# Minibinder variants against a bacterial PhoU domain-containing protein

Target, a bacterial PhoU domain-containing protein: MYHLLNELFEGVYQGLEMAVCAVRENNQTVAQEVVAMKEEVNRRTQAELERQSHSLAQGDGARLDVLNAEFELTDKLKRIYSLSKRIAKYWL

Starting minibinder: SFEEAVKFALSAFEILQVSDDSVDESFLNAIKSAKSVSELKSLRKSVISFLKSLSKLLRPLFKEFMKFLKEN

The two are predicted to dock like this:
């Protein structure tokens, strides 16, 4: 049911773990791979935001707090990737 | 409950925001200022420790949030 949100999470989590590897091993190739994930993470972020927008348009007002929490989680996941990318870039 | 789930999401947000803002800025400034291999080694251990701590928190928090979504 929450396919897109789970896919976004796994992509972000992978980027975080790869950033750990890049820093731990001083590995520029892995760092470049973290940076290269930007377009895929953006695609998954946009797909999830579009799902959330569609759910909102369906008029479930009793679930607005849930939709807000989903948006906040999506935003925070994107910020975690951005942090992972910035750190990886500094190890380049 | 609904209110408890919202409080959980806000708690996760606060943890992630504090980690993102304060540690990221500190690491960026230290990296820009590093002038020796010894300084870089010290920064590497701190960055690894922070990222691993975040990794350990993130998956359980996400699992609890997904459980909330499925129940609501």
């Amino acid at each position: 049911m929450y396919h897109l949100l789970n896919e976004l999470f796994e992509g972000v989590y992978q980027g975080l773990e790869m950033a750990v590897c890049a820093v731990r091993e001083n590995n520029q190739t892995v760092a470049q791979e973290v940076v290269a994930m930007k377009e895929e993470v953006n695609r998954r972020t946009q797909a999830e935001l579009e799902r959330q927008s569609h759910s909102l348009a369906q008029g479930d007002g009793a679930r607005l707090d849930v939709l807000n929490a989903e948006f906040e989680l999506t935003d925070k996941l994107k910020r975690i990737y951005s942090l992972s990318k910035r750190i990886a870039k500094y190890w380049l | 409950s609904f209110e408890e789930a919202v409080k959980f999401a806000l708690s996760a947000f606060e943890i992630l925001q504090v980690s993102d803002d304060s540690v990221d800025e500190s690491f960026l400034n230290a990296i820009k200022s590093a002038k020796s291999v010894s300084e870089l080694k010290s920064l590497r251990k701190s960055v690894i420790s922070f990222l691993k701590s975040l990794s350990k928190l993130l998956r359980p928090l996400f699992k609890e949030f997904m459980k909330f979504l499925k129940e609501n």

All structures and binding effects here were computed, not measured, and may be mistaken.

## Helix 2 and the flanks of the interface

The L51F + S55G variant's predicted grip on the target was looser than the starting design's. Binder L51 had lain against target L16, A19, V20 and I87; phenylalanine traded A19 for L83, which binder F50 no longer reached. Glycine gave up serine's hydrogen bonds to target Y13 and E17 and tends to destabilize helices. Either replacement could have been responsible.

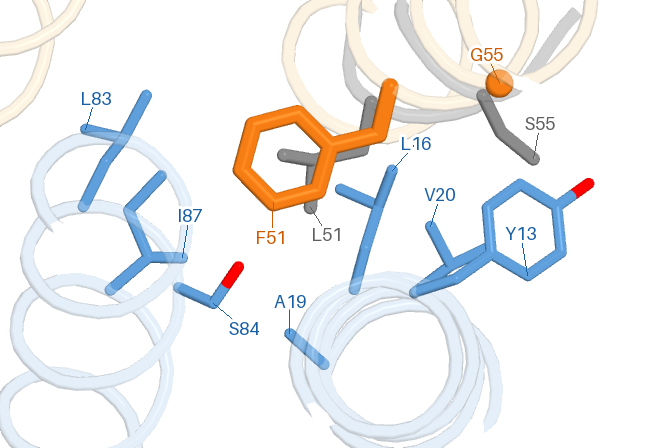
L51F + S55G near target Y13, L16, V20 and I87, with old side chains gray, new ones orange and target residues blue. Each close-up shows one of several predicted models, with close polar atoms joined by dashes; the text follows the consensus of the predictions, so the two can differ.

Following L10I + F65I, the modelled complex showed essentially unchanged binding. Binder position 10 made no consistent contact with either side chain. At 65, isoleucine kept target L73 but lost the ring's contacts with A69 and E70, which seemed dispensable. The starting design remained the parent.

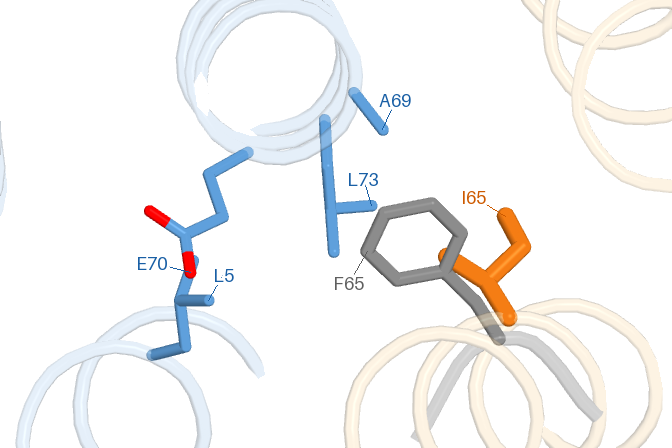
F65I beside target A69, E70 and L73.

With L28E, the binder was predicted to hold the target less firmly. Glutamate still rested on target Y90, though a charged side chain probably suited that ring less well than leucine. Farther off, binder D20 lost its salt bridge to target R79, and binder D24 left target L83, so the cost may have been indirect.

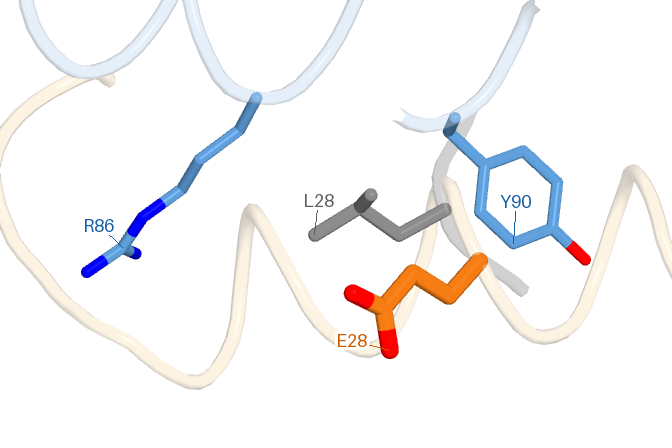
L28E with target R86 and Y90.

## Helix 1 along target K76 to L83

With D20L + I48S, predicted binding got better, and this variant became the parent. Binder D20 had paired with target R79; leucine instead settled against I80 and L83, plausibly a better match for that hydrophobic surface. Serine at 48 kept isoleucine's contacts with target V23 and R24. The pose shifted, and binder E14 gained a salt bridge to target K76. Neither replacement was tested alone.

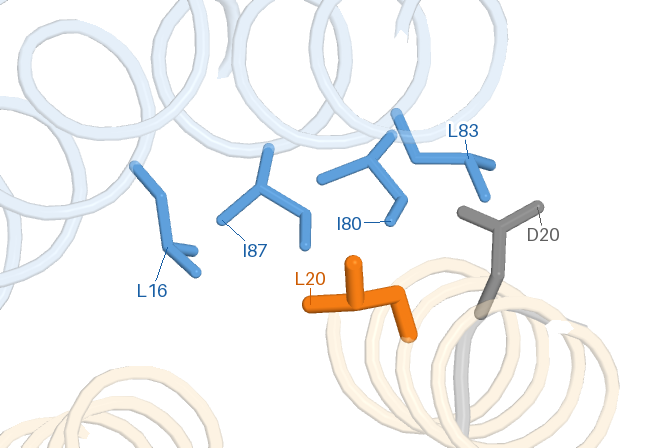
D20L near target I80, L83 and I87, with the old binder laid onto the new pose.

The S48I + L69I variant's computed grip was weaker than the new parent's. The restored isoleucine at 48 met the same target V23 and R24, while I69 kept target Y2 and added V66. The pose moved again, however, separating binder E14 from target K76 and binder L20 from target L83. Those losses may have mattered more than the local changes.

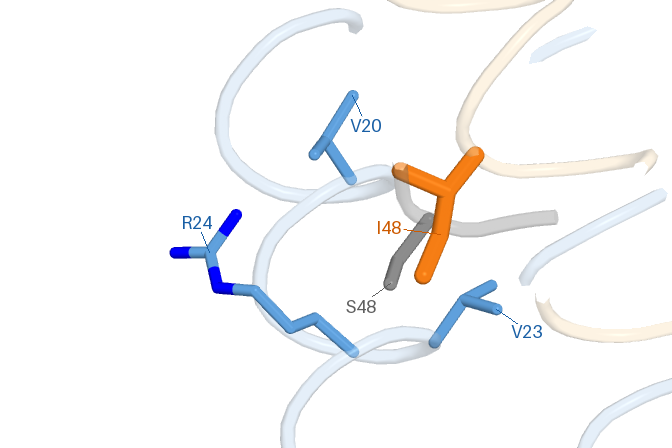
S48I facing target V20, V23 and R24.

Following E14D + L20N, the complex showed impaired binding in the prediction. Aspartate preserved the salt bridge to target K76, whereas asparagine at 20 kept L83 but lost I80. A polar amide on this hydrophobic patch seemed the likelier culprit, although the shorter acid could also have contributed.

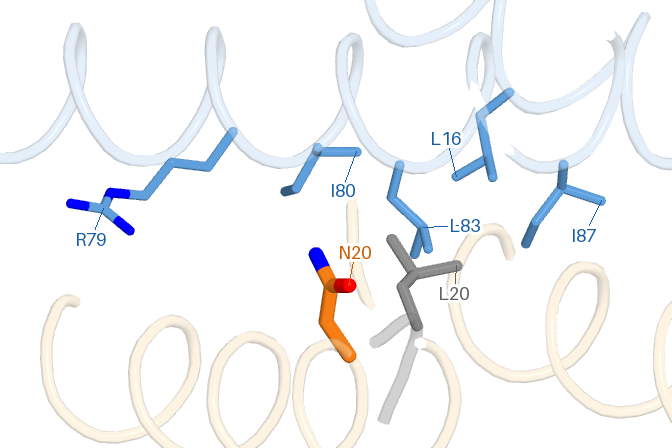
L20N with target R79, I80, L83 and I87.

With Q17I + M66I, the binder was predicted to hold the target far more firmly, and both replacements entered the parent. Binder Q17 had rested only against target R79. Isoleucine reached I80 and L83 as well as K76 and R79, whose long aliphatic stems can pack against a hydrophobic partner. I66 kept target Y2 but lost L5 in this model, and binder F62 gained target L77. The contacts pointed toward position 17, without isolating its effect.

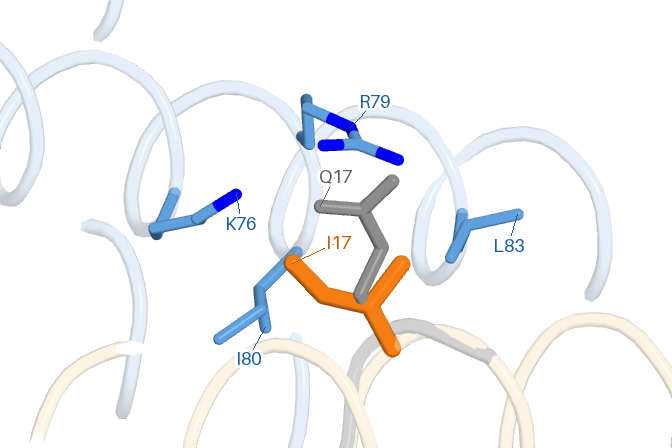
Q17I among target K76, R79, I80 and L83.

## The patches around target Y90, F9 and Y13

For I31P + F62M, predicted binding got worse. Proline lost binder I31's contact with target Y90 and may have distorted helix 1. Binder F62 had nestled among target L5, N6, F9, L73 and L77; the more flexible methionine kept all but L77. Both were plausible liabilities.

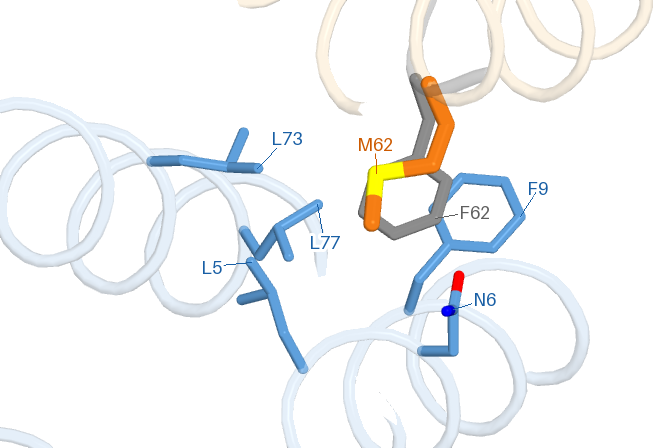
F62M among target L5, N6, F9, L73 and L77.

The F27Y + N72S variant's modelled grip was about as tight as the parent's, which was kept. Binder F27 had leaned on target Y90 and W91, while tyrosine found no stable contact, suggesting that this aromatic packing contributed little. At the binder's C terminus, serine only grazed target V66, where asparagine had had no regular partner.

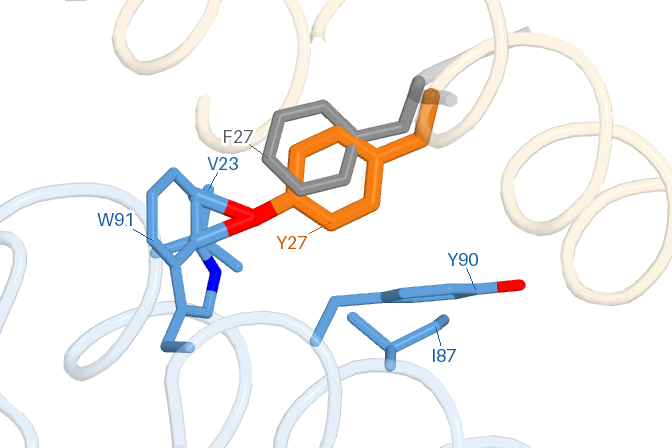
F27Y near target I87, Y90 and W91.

Following S55D + L69A, the complex showed severely impaired binding in the model. Binder S55 had sat against target L16 and hydrogen-bonded to E17. Aspartate lost both, perhaps repelled by that glutamate, and merely brushed Y13. Alanine at 69 was too short to keep leucine's packing against target Y2, so helix 2 gave up contacts at separate sites.

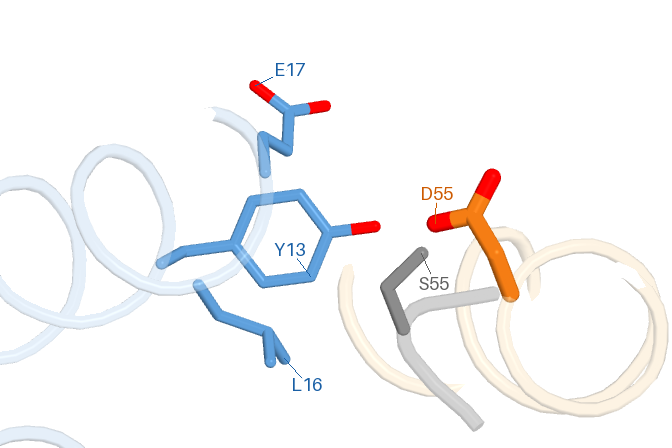
S55D beside target Y13, L16 and E17.

With E14Q + R59E, the binder was expected to hold the target less firmly. Binder E14's salt bridges to target K76 and R79 gave way to a hydrogen bond with K76. Binder R59 had lain across target F9 and Y13 and paired with E10; glutamate retained only a glancing contact with Y13, and the pose shifted. Reversing the charge near an acidic partner probably hurt.

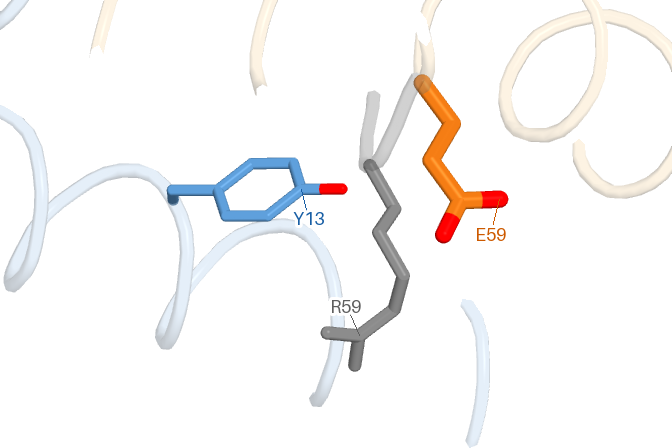
R59E near target Y13, with the old binder laid onto the new pose.

With L51N alone, computed binding got worse. In this parent, binder L51 packed against target I87, whereas asparagine hardly reached even V20. Binder I17 also lost target L83, and binder D21 its salt bridge to target R86. The site appeared to prefer a hydrophobic side chain, though the earlier phenylalanine variant gave no support to a larger one.

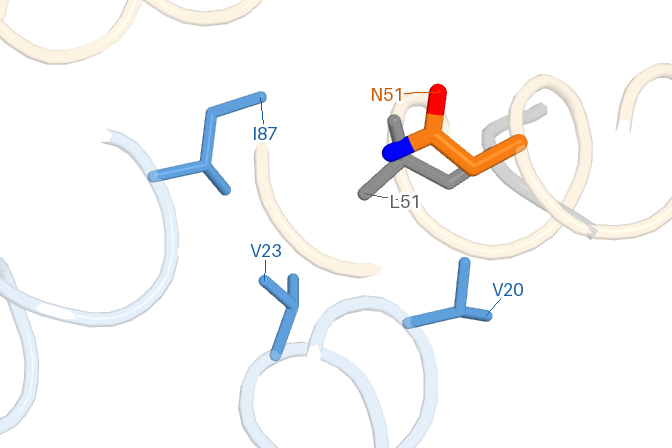
L51N with target V20, V23 and I87.

The I31K + N72Q variant's predicted grip was no tighter or looser than before, and the parent stayed. Lysine only skimmed target Y90, where isoleucine had packed, and glutamine brushed target R63 and V66. Packing from binder position 31 thus seemed optional, which suggested that the I31P + F62M result owed more to proline's backbone effect or to the methionine.

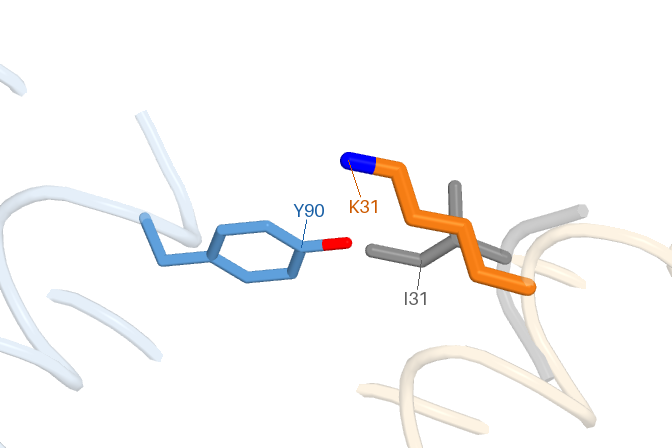
I31K beside target Y90.

Following F62L, the modelled complex showed weaker binding. Leucine retained target F9 but lost L5, N6, L73 and L77, and nearby binder L58 came away from target I80. As a single replacement, it gave direct evidence that being hydrophobic was not enough here; the pocket seemed to need the reach and breadth of a ring.

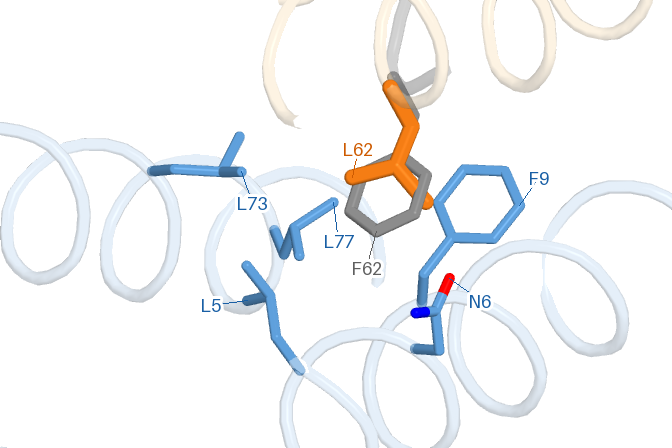
F62L with target L5, N6, F9, L73 and L77.

## The charged edges and the adjoining core

With K52E, the binder was predicted to hold the target more firmly, and the replacement was carried forward. Binder K52 had formed a salt bridge with target E17, but in the starting design it had also sat close to the like charge of target R24. Glutamate paired with R24 and packed against V20, while binder R44 gained a hydrogen bond to the backbone of target V23. An acid apparently suited this edge better.

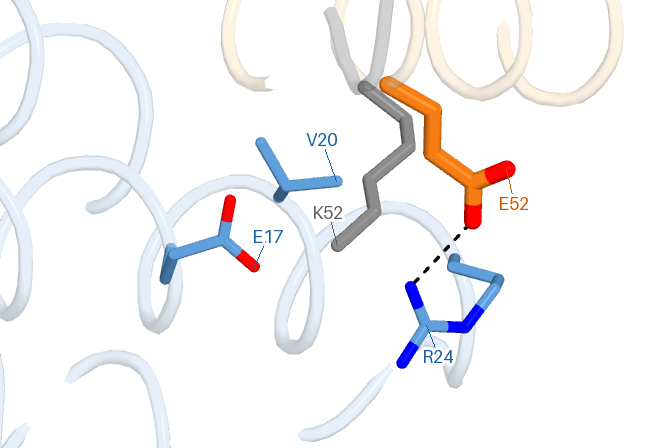
K52E with target E17, V20 and R24.

For E14N + L28M, predicted binding stayed where it was, and neither replacement was kept. Asparagine exchanged the salt bridges to target K76 and R79 for a hydrogen bond to K76, while methionine, like leucine, made only marginal contact with target Y90. The charge at binder position 14 therefore looked expendable, casting more suspicion on R59E in the earlier pair.

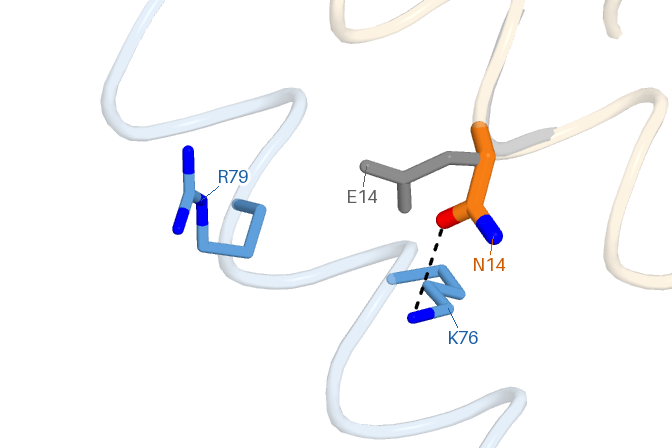
E14N facing target K76 and R79.

The L58R + F62Y variant's computed grip roughly matched that of the parent, which was retained. Arginine lost binder L58's contact with target I80 and only grazed F9 and Y13. Tyrosine kept the ring's packing except against target L77, and added hydrogen bonds to the N6 side chain and the backbone of L5 and N6. These may have offset a loss at 58, or both replacements may have been harmless.

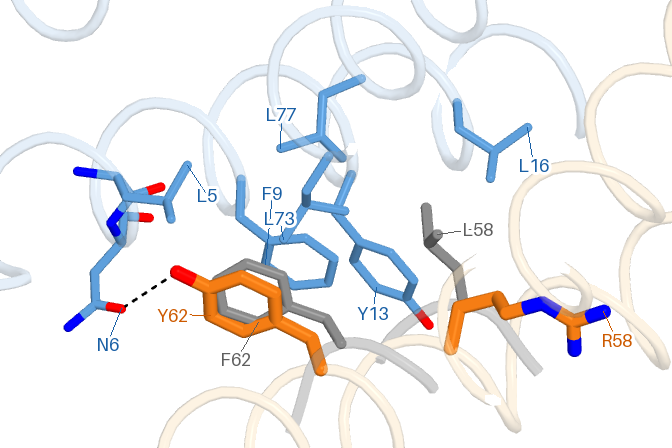
L58R + F62Y among target L5, N6, F9, Y13 and L73.

Following I17L + D21F, the complex showed poorer predicted binding. Leucine kept target K76, R79 and I80 but missed L83. Phenylalanine at 21 still touched L83 but could not reproduce aspartate's salt bridge to target R86. Similar contacts had vanished in the preceding variant without a net penalty, so their loss did not fully explain this result.

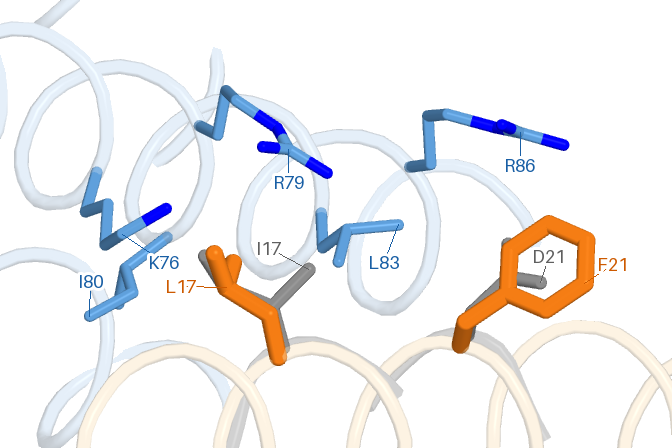
I17L + D21F along target K76, R79, I80, L83 and R86.

With R59Q + L69V, the binder was predicted to hold the target far less firmly. Glutamine lost binder R59's salt bridge to target E10 and its packing on F9, and scarcely reached Y13. Valine at 69 left target Y2 for N6. Every variant altering 59 or 69 had fared worse, though always with a second replacement that obscured each position's share.

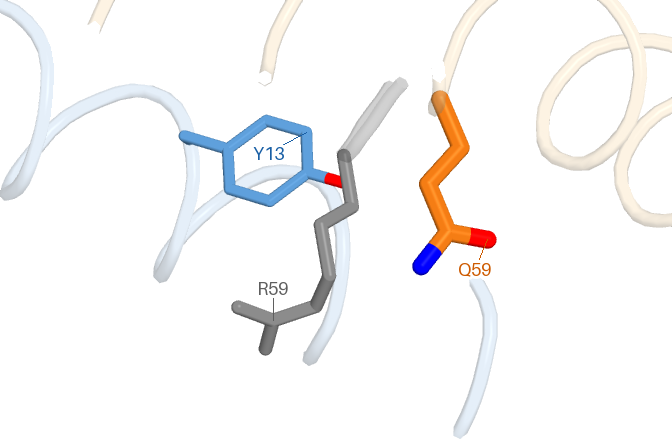
R59Q near target Y13, with the old binder laid onto the new pose.

## The interface as a whole

The best design was the K52E variant, carrying Q17I + D20L + I48S + K52E + M66I. It was predicted to bind far better than the starting design, with a confidently modelled interface.

Final minibinder: SFEEAVKFALSAFEILIVSLDSVDESFLNAIKSAKSVSELKSLRKSVSSFLESLSKLLRPLFKEFIKFLKEN

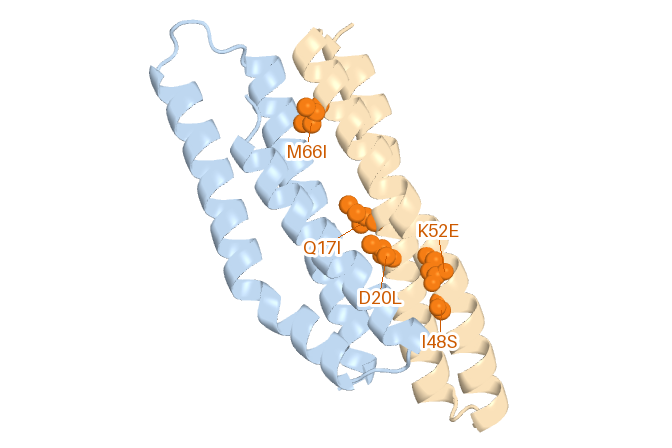
The final complex, with the target pale blue, the binder pale orange and side chains that differ from the start as orange spheres.

For this target, the predictions favored a hydrophobic core on both binder helices. On helix 1, I17 and L20 covered target I80 and L83, although each arrived with a second replacement. On helix 2, single replacements supported leucine at 51, near target I87, and an aromatic ring at 62, among target L5, F9 and L73.

Around that core they favored glutamate at binder position 52, facing target R24. Paired replacements argued, less decisively, for arginine at 59 by target E10, serine at 55 by target E17, and leucine at 69 against target Y2. Binder positions 10, 14, 27, 31, 65 and 72 each accepted a change with little predicted effect.

The predictions argued against polar side chains at binder positions 20 and 51, nonaromatic ones at 62, acids at 28, 55 and 59, and probably proline within helix 1.